Mutating a minibinder against a PaaI family thioesterase

The surface covered by this binder was a patch of beta strands and flanking loops on a PaaI family thioesterase from an unclassified Terriglobus. It offered nonpolar side chains and accessible backbone, bordered by charged residues. Every structure and every effect on binding described here came from computational prediction, and none was measured.

The target sequence was: MAVLAASAQNVLTKSPGCYVCGPKNPAGLGIHFGHTAPFTAEARTIARREHEGWNGILHGGITFTLMDEAFGWCLHFEGIQAVTAKVETRFLRPVPTDSVLCVRAWVTQDRGRVVYASAEVTSGDRETVFAEATATMMRARSGVENKR

The starting binder, 65 residues long, was: QEPMTERSRRDIEEIERLARLLKEELGSPVKADFALNFANIARRNPRLAEIALRAARRLVREARQ

This is the structural model for those sequences.
Amino acid sequence: MAVLAASAQNVLTKSPGCYVCGPKNPAGLGIHFGHTAPFTAEARTIARREHEGWNGILHGGITFTLMDEAFGWCLHFEGIQAVTAKVETRFLRPVPTDSVLCVRAWVTQDRGRVVYASAEVTSGDRETVFAEATATMMRARSGVENKR
Amino acid sequence: QEPMTERSRRDIEEIERLARLLKEELGSPVKADFALNFANIARRNPRLAEIALRAARRLVREARQ
Repeated sequence: MAVLAASAQNVLTKSPGCYVCGPKNPAGLGIHFGHTAPFTAEARTIARREHEGWNGILHGGITFTLMDEAFGWCLHFEGIQAVTAKVETRFLRPVPTDSVLCVRAWVTQDRGRVVYASAEVTSGDRETVFAEATATMMRARSGVENKR
Repeated sequence: QEPMTERSRRDIEEIERLARLLKEELGSPVKADFALNFANIARRNPRLAEIALRAARRLVREARQ
């Protein structure tokens, strides 16, 4: 029988140096998320040439990173601390560099310890869907139990 | 390092004016923050200033609907 002593001081917080949203990371994406509806986060950005993978096409990892951050924000705006446990991503169309992008995430189901969410990256007018994802998010600060 | 042109500077100033319009006149502080983010992108990438301005103008159109 294992009993874990909880560290009462470890709380997930947003870092000013976050690669995606951190205002103090000079190498970061500098993206500002807004709370646009309950359990929903949204951001607007421009796909920059400095972030291309194939010539003229945004690296798929950057597209994924946008959605992963959005998953965190749609919960964070509701006061929920959570970490990403699993993401399934579909890359539907290549993202041209210099495209205006909309990134959006929203909660689909809250099961307590586990929260499910969806996300998408679209053109700025939302007429083209470039990518979509679903995520399993693990709520931090469980009651009592062993921690991993 | 990408050089700032007079055209790009004017575009960025217009984006900032649109952000104030969004916040102060159109009641859209979230969209104002999005517009300011476009201005920041344009400062770091002046060749994107025209694209950023068009995107900010779209935010204004959305706020007026």

The binder met the target with its second and third helices. On helix 2, F34 lay against target G34, E42, A43 and R44, while F38 and I41 covered target T45 and I46. On helix 3, L48 and I51 rested on target I46 and D98, and A55 on target V100. Salt bridges joined binder R47 to target D98 and binder E62 to target R44. Each candidate was made from, and compared with, the working design, meaning the best one up to that point.

The first candidate carried F34->Y, which, put simply, was predicted to make the binder stick less tightly. The tyrosine still lay against target E42, A43 and R44 but lost target G34. Its hydroxyl may have been awkward to accommodate there, and F34 stayed.

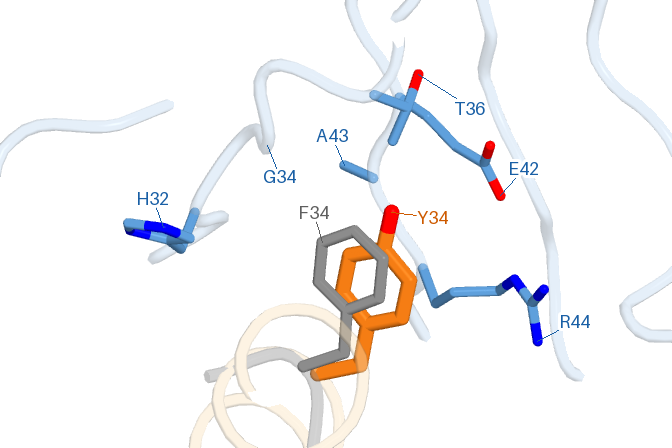
Binder F34->Y, with the old side chain in gray, the new one in orange, and target residues including G34, E42, A43 and R44 in blue. Here and below, any dashes link polar atoms that lie close in one sampled model; the text follows the consensus of the predictions, so the two can differ.

For F34->V, the computed call was far worse. The binder could no longer be placed reliably on the target. A short, branched valine probably could not span the strand surface that the phenyl ring had covered.

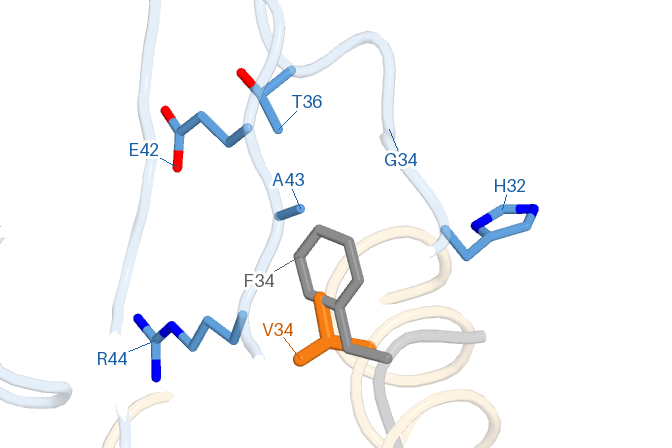
Binder F34->V beside target G34, E42, A43 and R44.

Together, V30->S, F34->H and N37->Q rendered the binder far less potent at binding, by prediction, and left no dependable complex. Binder V30 had only grazed target G34 to T36, while N37 had hydrogen-bonded to the target G30 backbone. A smaller, polar ring at position 34 was a plausible cause, though not an isolated one.

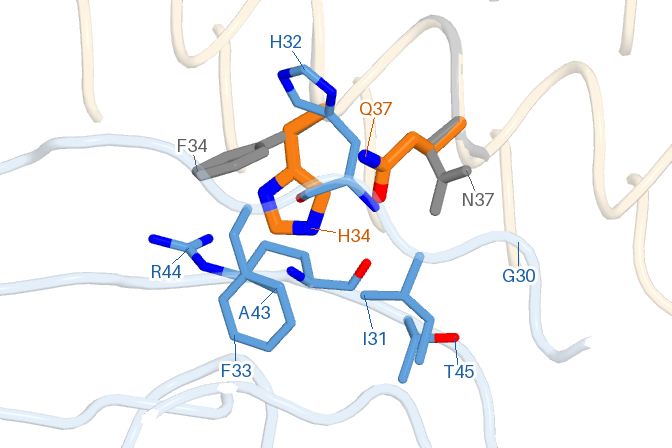
Binder F34->H and N37->Q, overlaid on the earlier pose near target G30, H32, A43 and R44.

The predicted affinity for F34->Y, I51->L and E62->G was severely compromised. Binder Y34 hydrogen-bonded to the target E42 backbone and L51 added target V100 to its contacts, but G62 gave up the salt bridge to target R44, and binder L48 left target I46. The drop exceeded that of tyrosine alone, suggesting a further cost from one or both helix 3 mutations.

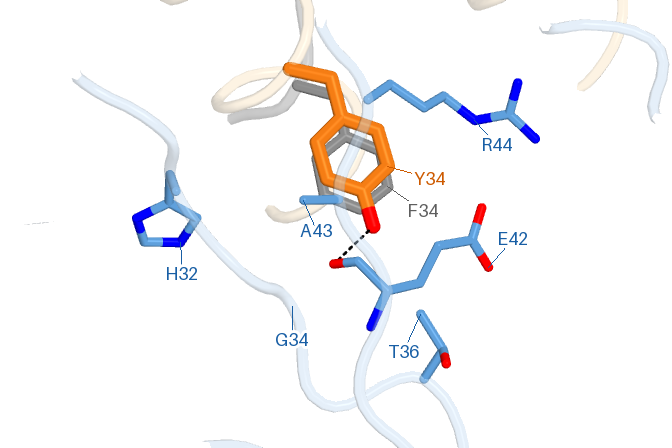
Binder F34->Y with target E42, A43 and R44.

The binder with R44->G, A55->L and L59->M was expected to bind far less avidly than the working design. Its position on the target became uncertain. Binder R44 had hydrogen-bonded to the target P26 backbone, and L59 had only brushed target R44. Glycine may have loosened helix 2, or leucine may have crowded target V100.

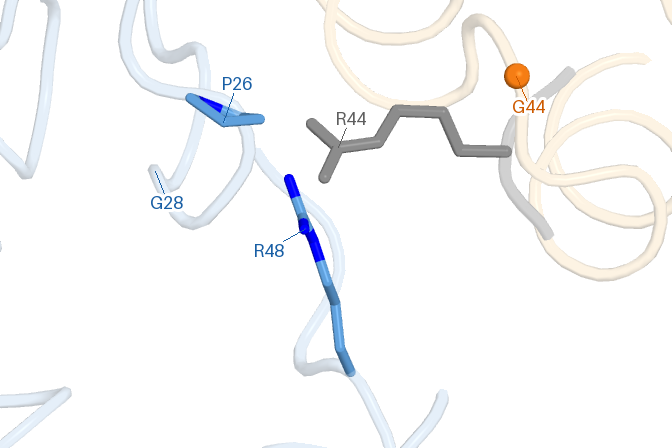
Binder R44->G near target P26, G28 and R48.

With N45->R, recognition of the target was predicted to improve. In the loop between helices 2 and 3, the asparagine had scarcely reached target R48 and E50. The longer, positive arginine lay against E50 and formed a salt bridge with it, a likely source of the gain. Binder F34 also picked up target H32. The mutation entered the working design.

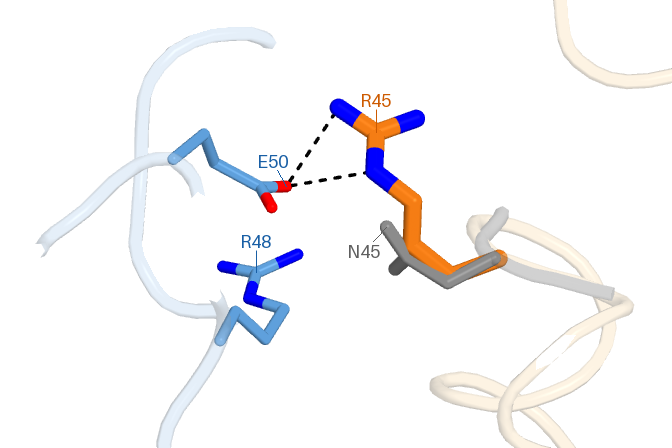
Binder N45->R with target R48 and E50.

In plain terms, F34->K made the modelled binder stick far less tightly. The ring had covered target H32, G34, T36 and E42 to R44, and with lysine no convincing arrangement emerged. A flexible, charged chain seemed a poor substitute for a flat ring, even with target E42 nearby.

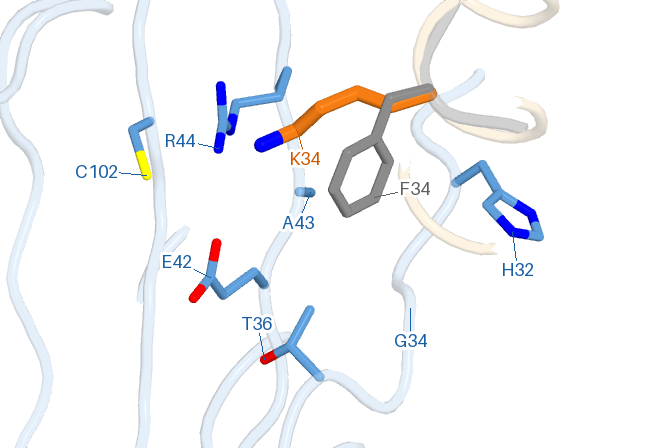
Binder F34->K, overlaid on the earlier pose beside target H32, T36, E42 and R44.

On F38->Y, R44->E and R45->L, the predicted verdict was far worse, with no settled binding position. Binder R44 had sat near the like charge of target R48, so glutamate might have relieved a repulsion. However, leucine could not pair with target E50, and tyrosine added a hydroxyl where F38 had met target R44, T45, I46 and V100. The separate costs were unresolved.

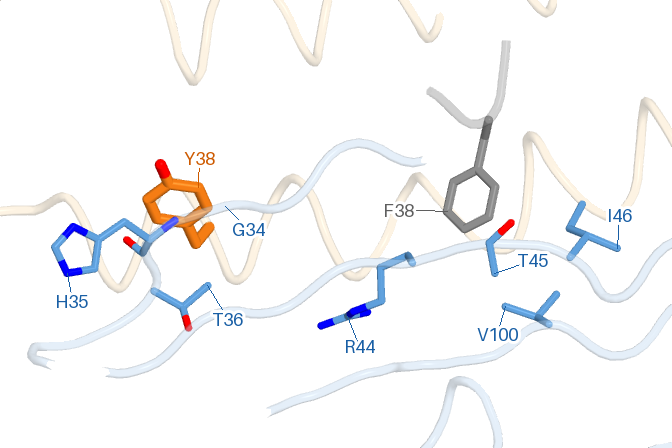
Binder F38->Y, overlaid on the earlier pose against target R44, T45, I46 and V100.

The helix 3 mutations R47->L, L48->E and E62->Q were predicted to leave a far less potent binder, and no trustworthy complex formed. They removed the charges that had paired with target D98 and R44, and put a carboxylate where leucine had touched the nonpolar target I46. Any of these could have contributed.

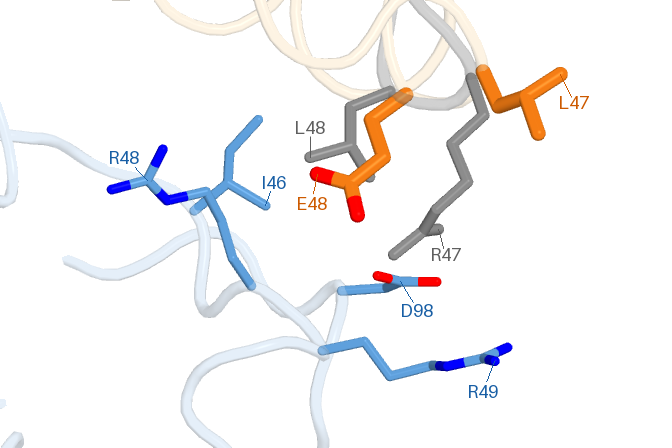
Binder L48->E and R47->L, overlaid on the earlier pose near target I46 and D98.

For R45->F, R47->G and A55->E, computed affinity was heavily compromised. Binder F45 lay against target R48 and E50 and G47 made no lasting contact, so the salt bridges to target E50 and D98 were gone. Binder E55 still touched target V100, but binder F38 lost that residue and I51 lost target D98, perhaps because the larger glutamate shifted the packing.

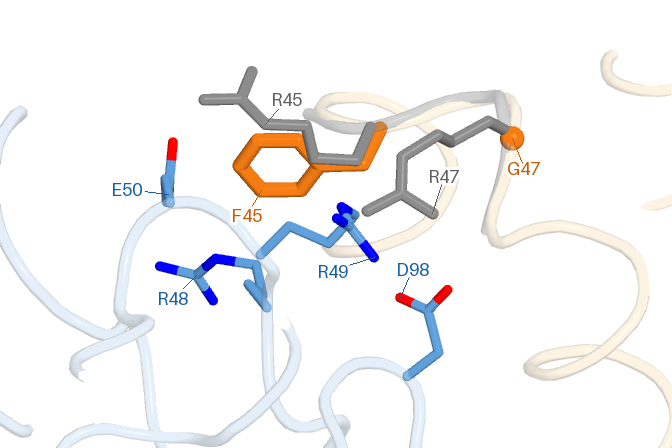
Binder R45->F and R47->G with target R48, E50 and D98.

The binder with F34->V, this time alongside R45, was expected to bind far less avidly than the working design. Again it found no reliable placement. The added salt bridge apparently could not make up for the missing ring.

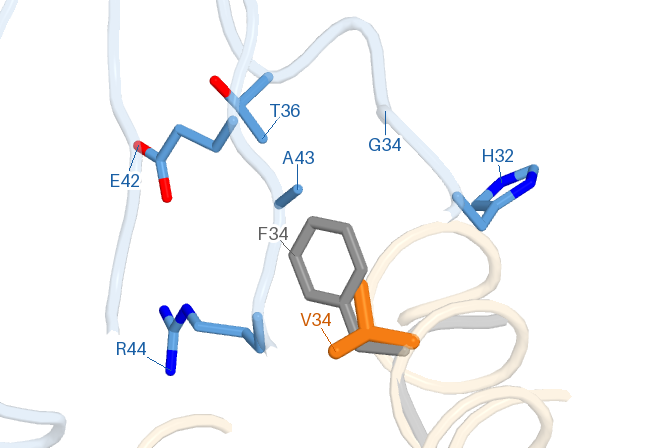
Binder F34->V, overlaid on the earlier pose beside target H32, G34, E42 and R44.

With R45->L, R47->W and R58->L, recognition was predicted to deteriorate sharply. Binder L58 kept the contact with target D125, but L45 rested on target R48 and W47 merely skimmed target D98. Binder N37 also lost its hydrogen bond to target G30. Trading two salt bridges for modest packing probably accounted for much of the decline.

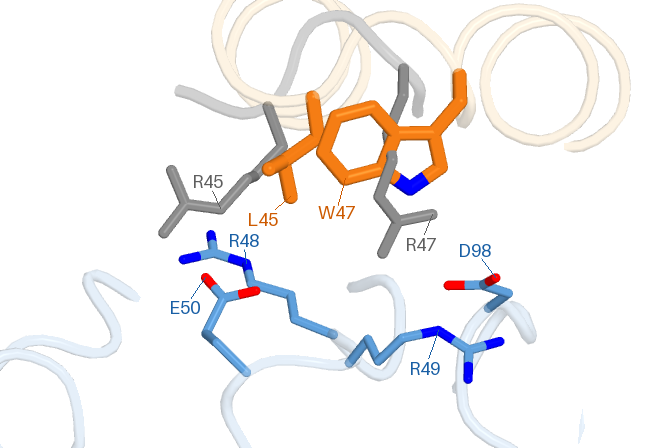
Binder R45->L and R47->W near target R48, E50 and D98.

Put simply, F34->V, R44->M and I51->L were predicted to make the binder hold far less tightly. No clear complex remained to inspect. Methionine removed a positive charge near target R48 and leucine kept position 51 nonpolar, but valine at 34 had caused a large loss on its own and could have sufficed here.

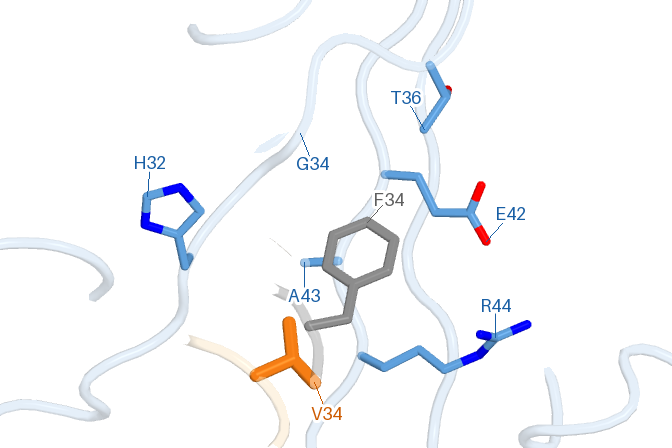
Binder F34->V among target H32, T36, E42 and A43.

For L36->Q, I51->K and L59->I, the computed call was far worse. Contacts at binder positions 36 and 59 stayed absent or marginal. Binder K51 exchanged packing against target I46 and D98 for a hydrogen bond to the D98 backbone and contact with V100. Elsewhere, binder F34 lost target H32, N37 switched from the backbone of target G30 to that of R44, and binder R45 approached the like charge of target R49. The lysine may have nudged the whole interface out of register.

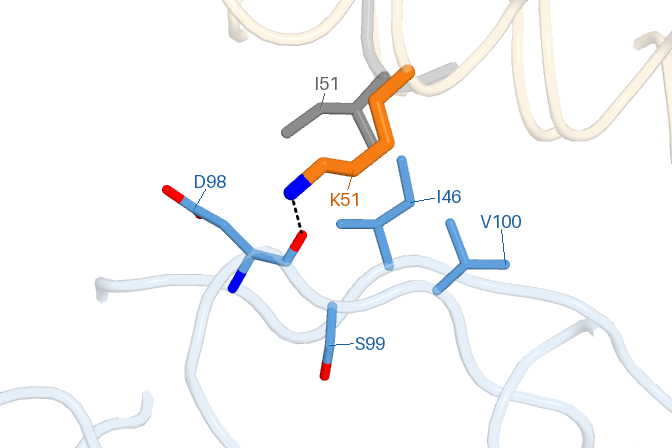
Binder I51->K with target I46, D98, S99 and V100.

By prediction, A55->V rendered the binder far less potent at binding. Alanine had sat directly against target V100, and with valine the binder had no well-defined position. There was probably too little room for two more methyl groups, and valine also suits a helix less well.

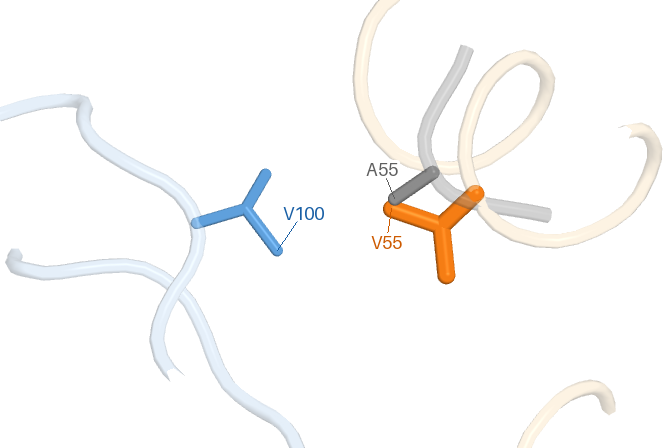
Binder A55->V opposite target V100.

The predicted affinity for F34->W, R47->Y and I51->T was improved. Binder W34 kept the packing against target T36 and E42 to R44 and hydrogen-bonded to the target H32 backbone, which an indole NH can do and a phenyl ring cannot. Binder Y47 replaced the salt bridge to target D98 with a hydrogen bond and packing, while T51 touched the target only lightly. Binder N37 gained hydrogen bonds to target L29 and T45, although L48 lost target I46. No single mutation could be credited, and all three were carried forward.

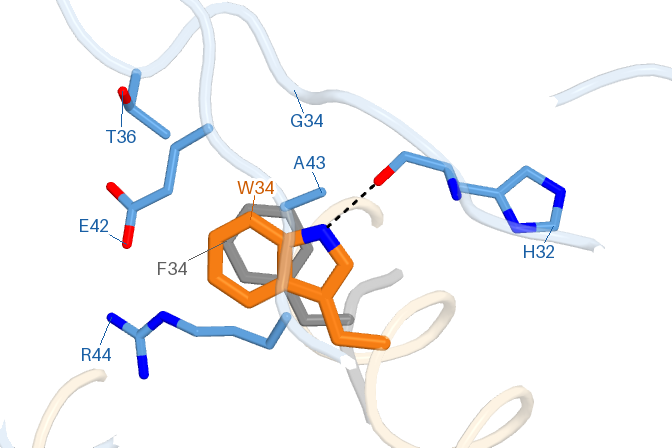
Binder F34->W with target H32, T36, E42, A43 and R44.

The binder with W34->Y, F38->Y and Y47->F was expected to bind far less avidly than the working design. Although all three positions stayed aromatic, no credible placement resulted. The indole bonded to target H32 and the hydroxyl near target D98 were gone, and position 38 gained a hydroxyl, suggesting that the placement of polar groups mattered as well as the rings.

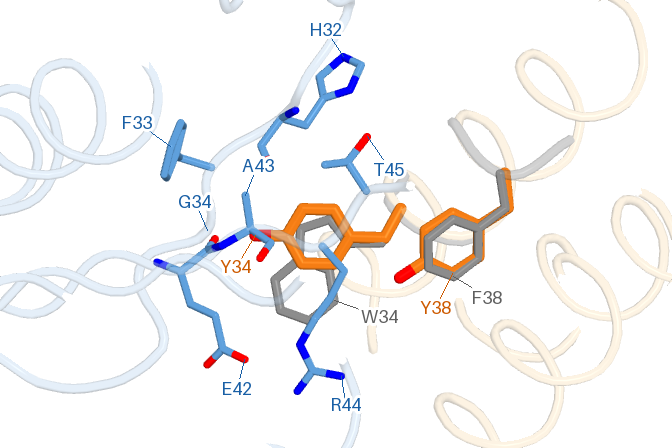
Binder W34->Y and F38->Y, overlaid on the earlier pose near target H32, E42, R44 and T45.

With A55->L, modelled recognition deteriorated greatly. The contact with target V100 gave way to an uncertain complex. Because leucine is comfortable in helices, crowding became the likelier explanation for both this result and that of valine.

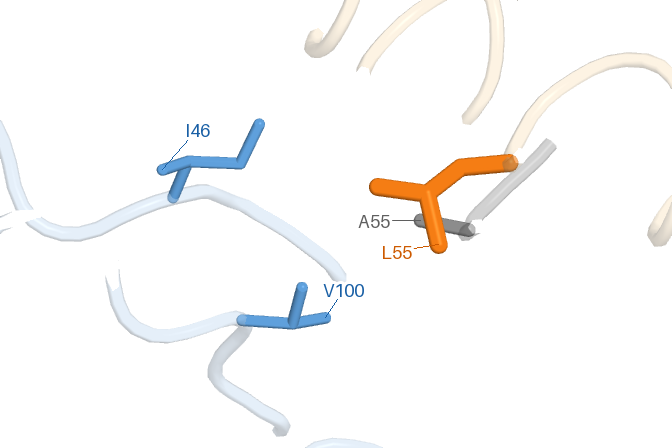
Binder A55->L beside target I46 and V100.

In short, E6->P, V30->I and N37->H were predicted to make the binder stick more tightly. Binder H37 kept hydrogen bonds to target G30 and T45, lost the one to L29, and laid its ring against G30, I31 and T45. Binder I30 reached target T36 as well as G34, and binder L48 regained target I46. Position 6, on helix 1, had no lasting contact before or after. Fuller packing along helix 2 plausibly helped, though the mutations were not separated, and all three were kept.

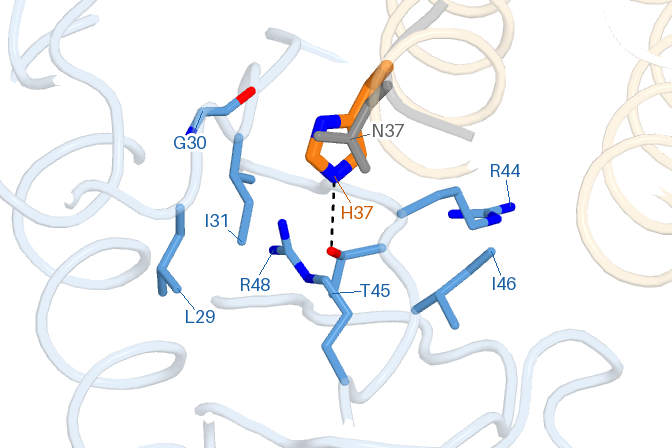
Binder N37->H with target L29, G30, I31 and T45.

That candidate was the best overall, with predicted binding far better than at the start. It combined E6->P, V30->I, F34->W, N37->H, N45->R, R47->Y and I51->T.

Its sequence was: QEPMTPRSRRDIEEIERLARLLKEELGSPIKADWALHFANIARRRPYLAETALRAARRLVREARQ

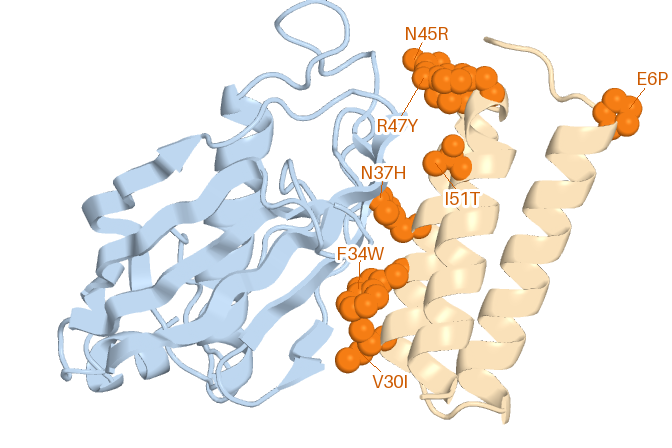
The whole final complex, with the target pale blue, the binder pale orange and side chains that differ from the start as orange spheres.

The predictions favored a broad, largely nonpolar ring at binder position 34, phenylalanine or tryptophan, over target E42 to R44, and a small alanine at 55 against target V100. Binder F38, I41 and L48 supplied nonpolar cover for target I46, though none was varied alone. The best design extended this packing with isoleucine at 30 and a hydrogen-bonding histidine at 37. Around the edge, the predictions favored arginine at 45 for target E50 and, on evidence from combined mutations, arginine or tyrosine at 47 for target D98 and glutamate at 62 for target R44. They disfavored valine, lysine and, less severely, tyrosine at 34, and every larger residue tried at 55. Combinations that put tyrosine at 38, placed charge at 48 or 51, or removed salt bridges without a polar replacement also fared poorly.